A methionine on a strand of the target, a Peptidase A2 domain-containing protein, lay where side chains from a helix and a strand of the binder converged. The binder was a 77-residue minibinder. All structures and all shifts in binding described here came from computation, not measurement.

Target sequence: MKTYAEQSPYWDTTISPAKSQGEILELLTDFGADATMIGQGESHGQFAWMVRFGWLGRSYRFVFTPLQLQSPGKLYTISGKRLSAEDRARQQMGRIALNFVKAILTAAQMDPDALFGFLELPGARPGSAVPATAAELDVSVLISASSDLFILPAPHGEDSSN

Starting binder sequence: MSESVLELLAEEFGDRYSFIYRFRKGDDWYRFDVTRNGDEFKYELLEETDGKRKSFSLLESESFDEVSDLLKSLVNN

That methionine, target Met37, belonged to a strand that paired with the binder's first strand through backbone hydrogen bonds. The binder's first helix lay across target Met50 and reached the target loop from Ser128 to Val130. Every change below was made in the binder.

## Trial 1: Positions 11 and 12

The changes p.Glu11Lys and p.Glu12Gln replaced neighboring acids in the first helix. Binder Glu11 had hydrogen-bonded to target Ser128 and the Ala129 backbone, while binder Glu12 had bonded to target Ser43 and rested against Met50. The predicted effect on binding was strongly unfavorable, and the starting design was retained. The variant could not be placed reliably on the target. Disrupted hydrogen bonds or the shift toward positive charge may have contributed.

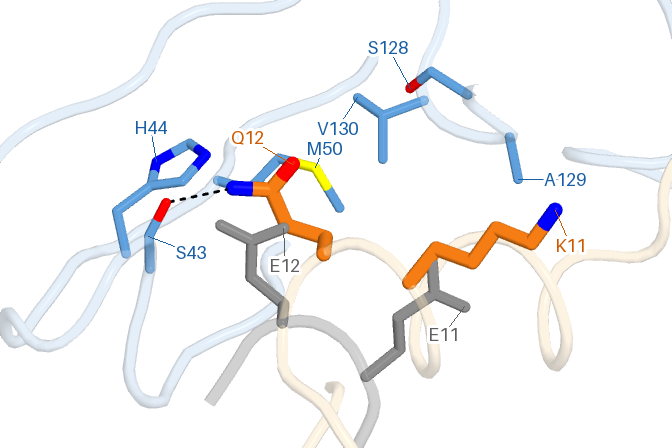
The changes p.Glu11Lys and p.Glu12Gln, with old side chains in gray and new ones in orange, beside target Ser43, Met50 and Ser128 to Val130 in blue. Each close-up shows one of several predicted models, with close polar atoms joined by dashes; some don't hold up in repeat predictions, and the text doesn't count them.

## Trial 2: Positions 13 and 52

This trial paired p.Phe13Asn with p.Lys52Tyr. Binder Phe13 had covered target Gly39 to Gly41, Ser43, Ala48 and Met50, and binder Lys52, in the fourth strand, had touched target Thr29. In this binder, the pair sharply reduced predicted binding and was dropped. No dependable bound arrangement emerged. Glycines and alanine leave a shallow surface that a ring probably covers better than a small amide, although neither change was tested alone.

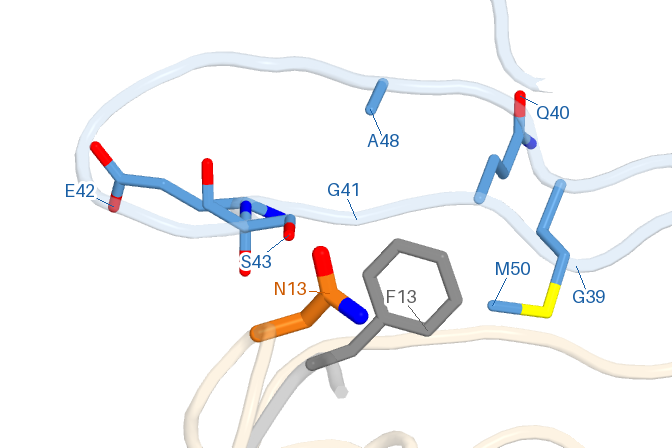
The p.Phe13Asn change, overlaid on the earlier design's pose, near target Gly39 to Ser43, Ala48 and Met50.

## Trial 3: Position 18

The change p.Ser18Thr added a methyl group to a first-strand residue that hydrogen-bonded to target Gln40 through both backbone and side chain. When it was put into the binder, predicted affinity held, and serine was kept. Threonine made the same bonds, presumably because it preserved the hydroxyl group.

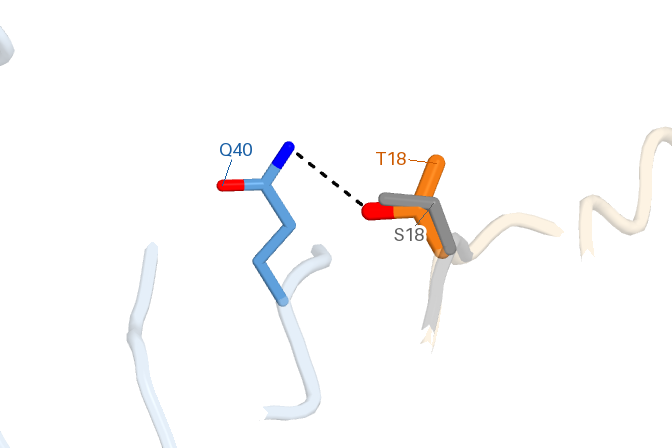
The p.Ser18Thr change beside target Gln40.

## Trial 4: Positions 12, 16, 21 and 22

Here p.Glu12Asp shortened the acid facing target Ser43, alongside p.Arg16Gln, p.Tyr21Arg and p.Arg22Gln in the first strand. Binder Arg16 had grazed target Gln40 to Glu42, binder Tyr21 had met target Ala35 and Met37, and binder Arg22 had engaged target Leu25, Thr29 and Thr36. Computed affinity stood far below that of the running best, which was retained. The complex was too uncertain to assign contacts. Placing a charge beside nonpolar target Met37 was one of several possible causes.

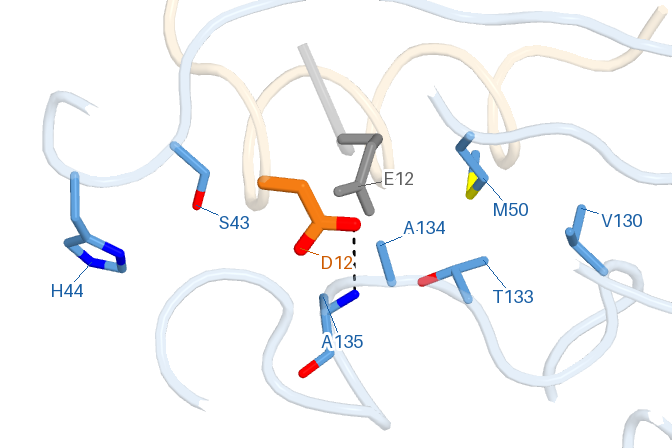
The p.Glu12Asp change with target Ser43, His44, Met50 and Val130.

## Trial 5: Position 12

The single change p.Glu12Phe put an aromatic ring where glutamate had contacted target Ser43 and Met50. Against the running best, the variant won on predicted affinity and was carried forward. Binder Phe12 still touched both residues, hydrogen-bonded to target Ser43 through its backbone, and also reached target Val63 and Val130. Neighboring binder Phe13 traded contact with target Ser43 for Glu42. The methionine and valines probably formed a hydrophobic patch better suited to a phenyl ring than to a carboxylate.

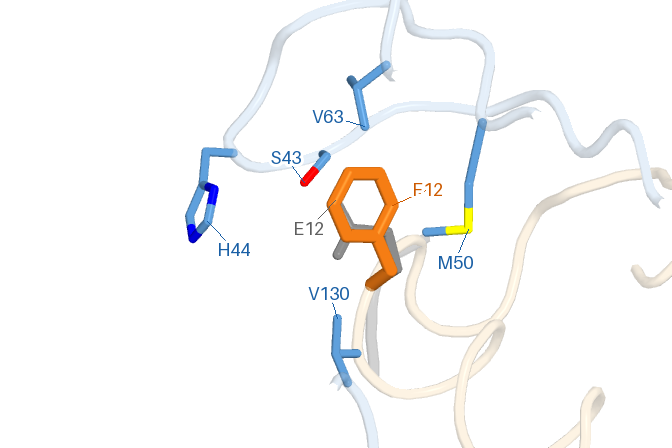
The p.Glu12Phe change among target Ser43, Met50, Val63 and Val130.

## Trial 6: Positions 9 and 74

The changes p.Leu9Ala and p.Leu74Val trimmed a leucine in each helix. Binder Leu9 had leaned on target Met37, whereas binder Leu74 had made no persistent target contact. The pair appeared to improve modelled binding, and both changes were adopted. Binder Ala9 only brushed target Met37, but binder Leu8 now reached it, and binder Ile20 and Lys52 settled against target Ile38 and Thr29, respectively. The smaller side chains may have let the binder seat differently, though their separate effects were unresolved.

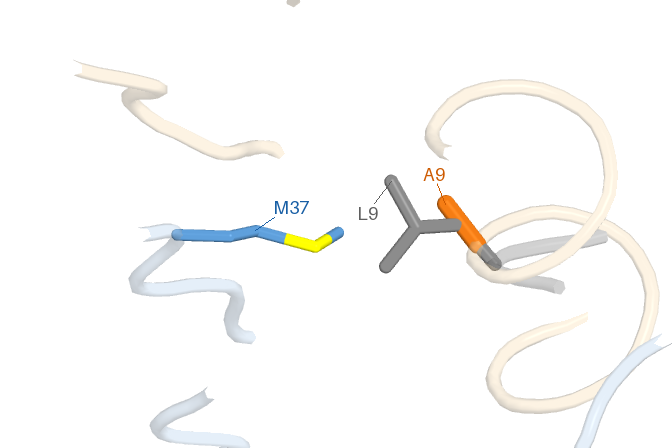
The p.Leu9Ala change next to target Met37.

## Trial 7: Positions 7, 8, 12 and 23

This trial combined p.Glu7Gly, p.Leu8His, p.Phe12Trp and p.Phe23Tyr. Binder Glu7 had skimmed target Ala129, and binder Leu8 had contacted target Met37, Met50 and Arg52. Binder Phe12 had occupied the hydrophobic patch, and binder Phe23 had touched target Ala35. The set was predicted to be highly unfavorable and was discarded.

Binder His8 hydrogen-bonded to target Arg52 and the Ala129 backbone but left the methionines. Binder Trp12 reached target Arg61, Tyr23 of the binder stayed on target Ala35, and binder Arg22 lost a salt bridge to target Glu26. An oversized ring at position 12, or a helix loosened by glycine, could have outweighed the new bonds.

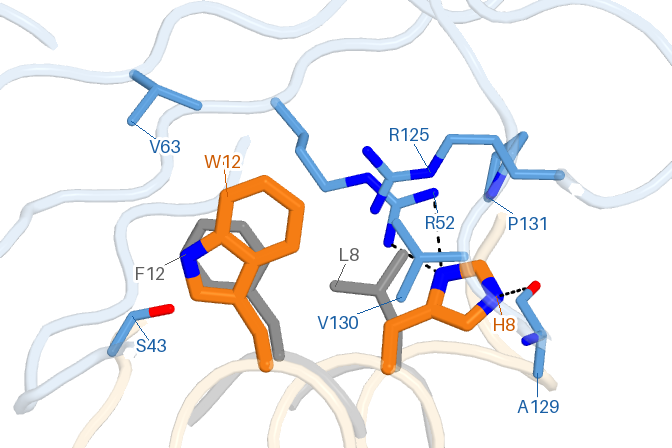
The p.Phe12Trp and p.Leu8His changes with target Ser43, Arg52, Val63 and Ala129 to Pro131.

## Trial 8: Positions 19 and 22

Both p.Phe19Tyr and p.Arg22Met lay in the first strand. Binder Phe19 had rested on target Met37, while the binder's Arg22 side chain had lain along target Leu25, paired with Glu26 and hydrogen-bonded to Thr29. In this binder, the changes reduced predicted binding and were not kept. Binder Tyr19 still touched target Met37, but binder Met22 retained only the backbone bond to target Thr36. Losing arginine's polar contacts with the target helix was a plausible cause, although the tyrosine may also have contributed.

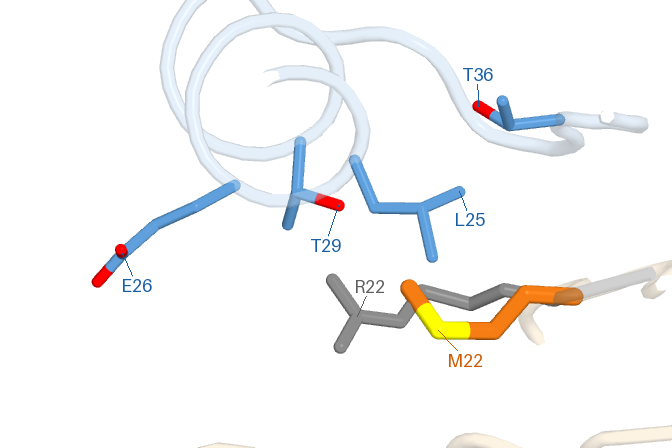
The p.Arg22Met change with target Leu25, Glu26, Thr29 and Thr36.

## Trial 9: Positions 8, 21, 24 and 43

The changes were p.Leu8Ala, p.Tyr21Leu, p.Arg24Lys and p.Tyr43Ile. Binder Leu8 had touched target Met37, Met50 and Arg52, and binder Tyr21 had spanned target Ala35 to Met37. Binder Arg24 had paired with the backbone of target Asp34, while binder Tyr43, in the third strand, had no lasting target contact. When these were introduced, predicted affinity rose, and the variant became the running best.

Binder Ala8 now touched target Ala129, binder Leu21 kept target Met37, and binder Lys24 preserved the backbone bond. Binder Met1 gained contact with target Ala35, Thr36 and Arg52, although some packing was lost elsewhere. Smaller residues at positions 8 and 21 may have made room for the amino terminus, but no single change could be credited.

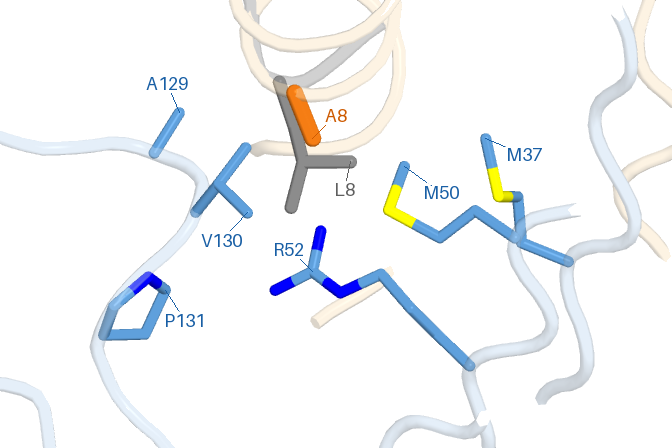
The p.Leu8Ala change with target Met37, Met50, Arg52 and Ala129.

## Trial 10: Positions 11 and 19

The change p.Glu11Ile replaced the acid bonded to target Ser128 and Ala129, and p.Phe19Val shrank a side chain on target Met37. Expected affinity stood about level with that of the running best, so neither was adopted. Binder Ile11 lay against target Ala129 and Val130, binder Val19 still reached target Met37, and binder Phe12 lost target Val130. Nonpolar contact with the loop may have offset the missing hydrogen bonds.

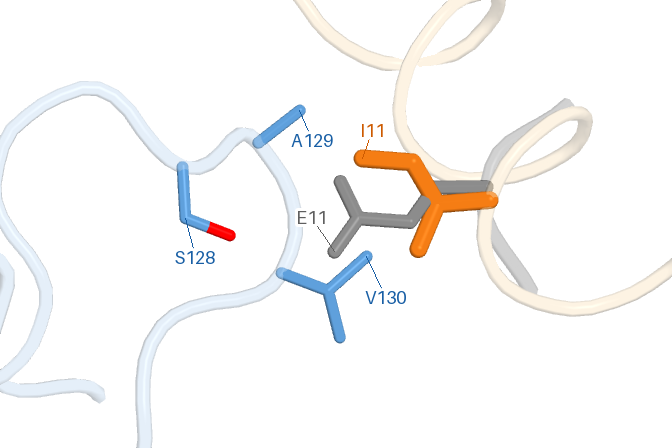
The p.Glu11Ile change beside target Ser128, Ala129 and Val130.

## Trial 11: Position 13

With p.Phe13Asp, a short acid replaced the ring covering target Gly39 to Glu42, Ala48 and Met50. Against the running best, the variant lost heavily on computed affinity and was rejected. It had no reliable placement on the target. As with asparagine in trial 2, a small polar group probably could not cover this surface, and here the loss was traceable to position 13 alone.

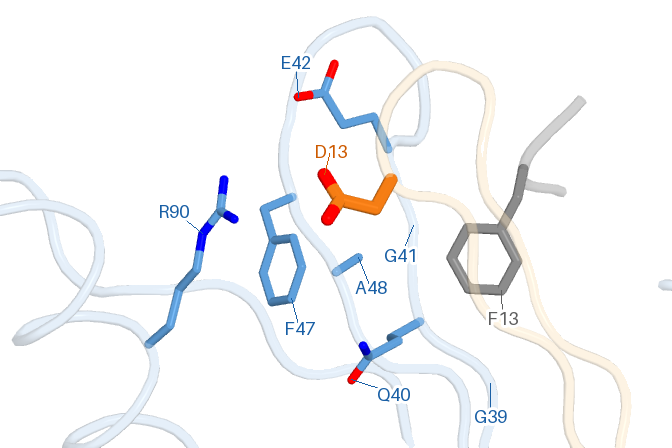
The p.Phe13Asp change, overlaid on the earlier design's pose, near target Gly39 to Glu42 and Ala48.

## Trial 12: Position 73

The change p.Ser73Glu added a charge in the second helix, where serine had made no consistent target contact. It appeared to have little effect on modelled binding and was not carried forward. The glutamate also stayed clear of the target, which likely explained the result.

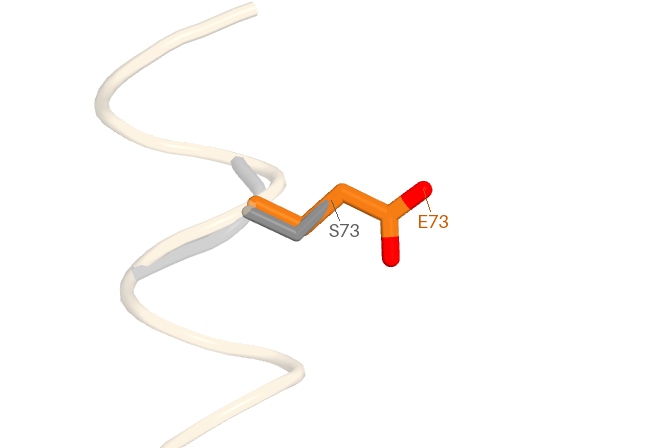
The p.Ser73Glu change, with no target residue near enough to be drawn.

## Trial 13: Position 31

In the second strand, p.Arg31Tyr replaced a residue in marginal contact with target Leu25. The predicted effect was essentially neutral, and arginine remained. Tyrosine was just as peripheral, while binder Ile20 regained packing against target Ile38 and binder Trp29 lost target Asp34. The position probably contributed little with either side chain.

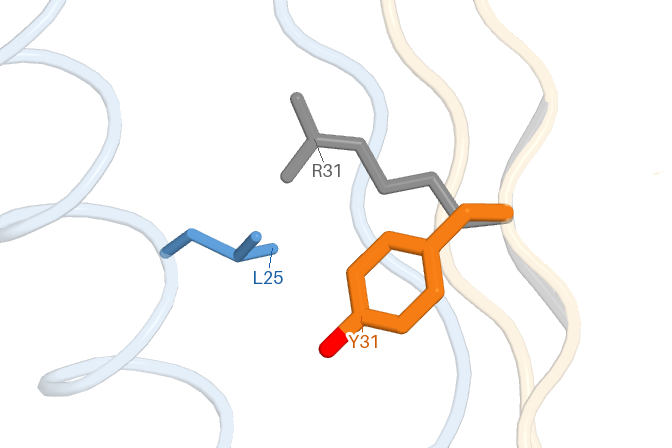
The p.Arg31Tyr change near target Leu25.

## Trial 14: Positions 5, 7, 12 and 19

This trial joined p.Val5Leu, p.Glu7Ser, p.Phe12Tyr and p.Phe19Tyr. Binder Val5 and Phe19 had touched target Met37, binder Glu7 had grazed target Ala129, and binder Phe12 had filled the hydrophobic patch. In this binder, the combination greatly reduced predicted binding and was set aside. Binder Leu5 and Tyr19 stayed on target Met37, but binder Tyr12 lacked the target Met50 contact, and binder Met1 lost target Thr36, Arg52 and Phe53. An added hydroxyl in the patch or a displaced amino terminus may have been responsible.

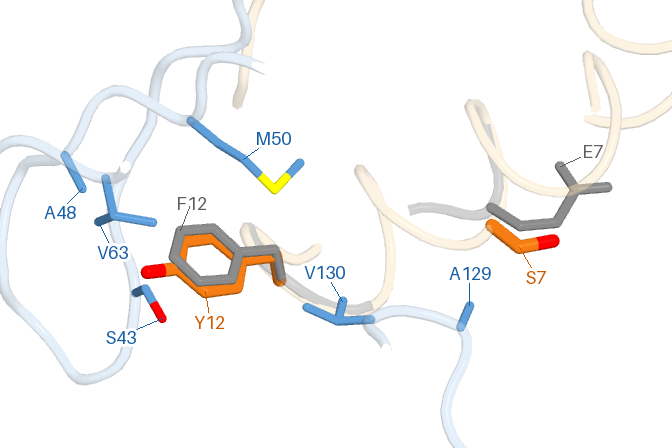
The p.Phe12Tyr and p.Glu7Ser changes with target Ser43, Met50, Val63, Ala129 and Val130.

## Trial 15: Positions 1 and 5

The changes were p.Met1Leu and p.Val5Ala. Binder Met1 had contacted target Ala35, Thr36, Arg52, Phe53 and Ser59, and binder Val5 had met target Met37. With both in place, computed affinity held, leaving the running best unchanged. Binder Leu1 kept target Ala35, Arg52 and Phe53, and binder Ala5 still touched target Met37, suggesting that other nonpolar side chains could serve at these positions.

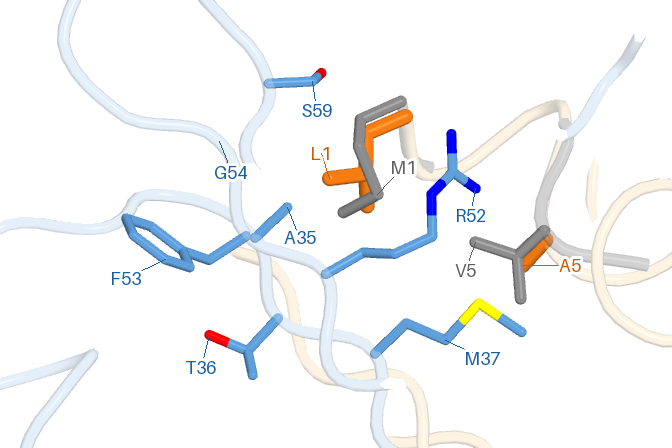
The p.Met1Leu and p.Val5Ala changes with target Ala35 to Met37, Arg52, Phe53 and Ser59.

## Trial 16: Positions 7 and 12

The change p.Glu7Ile altered a residue at the edge of target Ala129, and p.Phe12Glu replaced the ring on target Ser43, Met50, Val63 and Val130. The pair appeared to impair predicted binding and was not adopted. Binder Ile7 settled against target Ala129, while binder Glu12 hydrogen-bonded to target Ser43 but reached neither valine. This mirrored trial 5 and pointed to the uncovered patch as the likely cause.

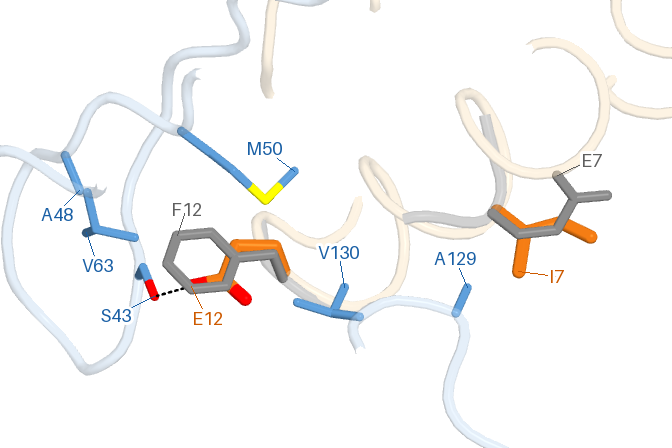
The p.Phe12Glu and p.Glu7Ile changes with target Ser43, Met50, Val63, Ala129 and Val130.

## Overall best design

The trial 9 variant was the overall best and was predicted to bind far better than the starting design. It carried p.Leu8Ala, p.Leu9Ala, p.Glu12Phe, p.Tyr21Leu, p.Arg24Lys, p.Tyr43Ile and p.Leu74Val.

Final binder sequence: MSESVLEAAAEFFGDRYSFILRFKKGDDWYRFDVTRNGDEFKIELLEETDGKRKSFSLLESESFDEVSDLLKSVVNN

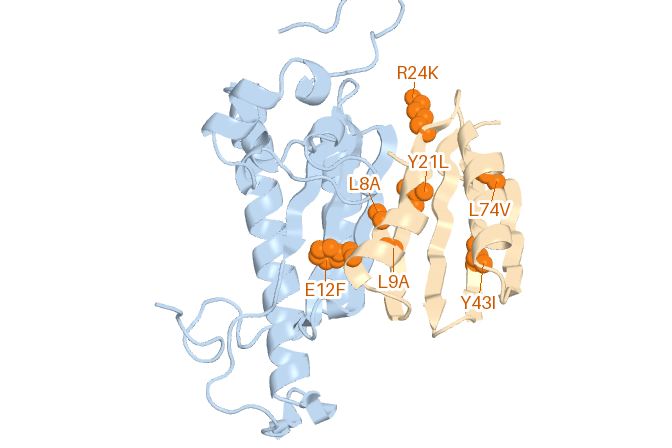
The whole final complex, with the target in pale blue, the binder in pale orange and side chains that differ from the start as orange spheres.

## What the predictions favored

The predictions favored adjacent phenylalanines in the binder's first helix, with position 12 on target Met50, Val63 and Val130, and position 13 over target Gly39 to Glu42 and Ala48. Beside them, binder positions 18, 20, 22 and 24 paired with the backbone of the target strand, and arginine at 22 also reached the target helix. Nonpolar side chains of varied size served at binder positions 5, 19 and 21 around target Met37, and at position 1 near target Phe53. Alanines at binder positions 8 and 9 were favored, though only in combination with other changes.

The clearest substitutions to avoid were small polar residues at binder position 13 and glutamate at 12. Variants with tryptophan or tyrosine at 12, tyrosine at 19, or no arginine at 22 also fared worse in the predictions, but each carried other changes, so those cautions were less certain.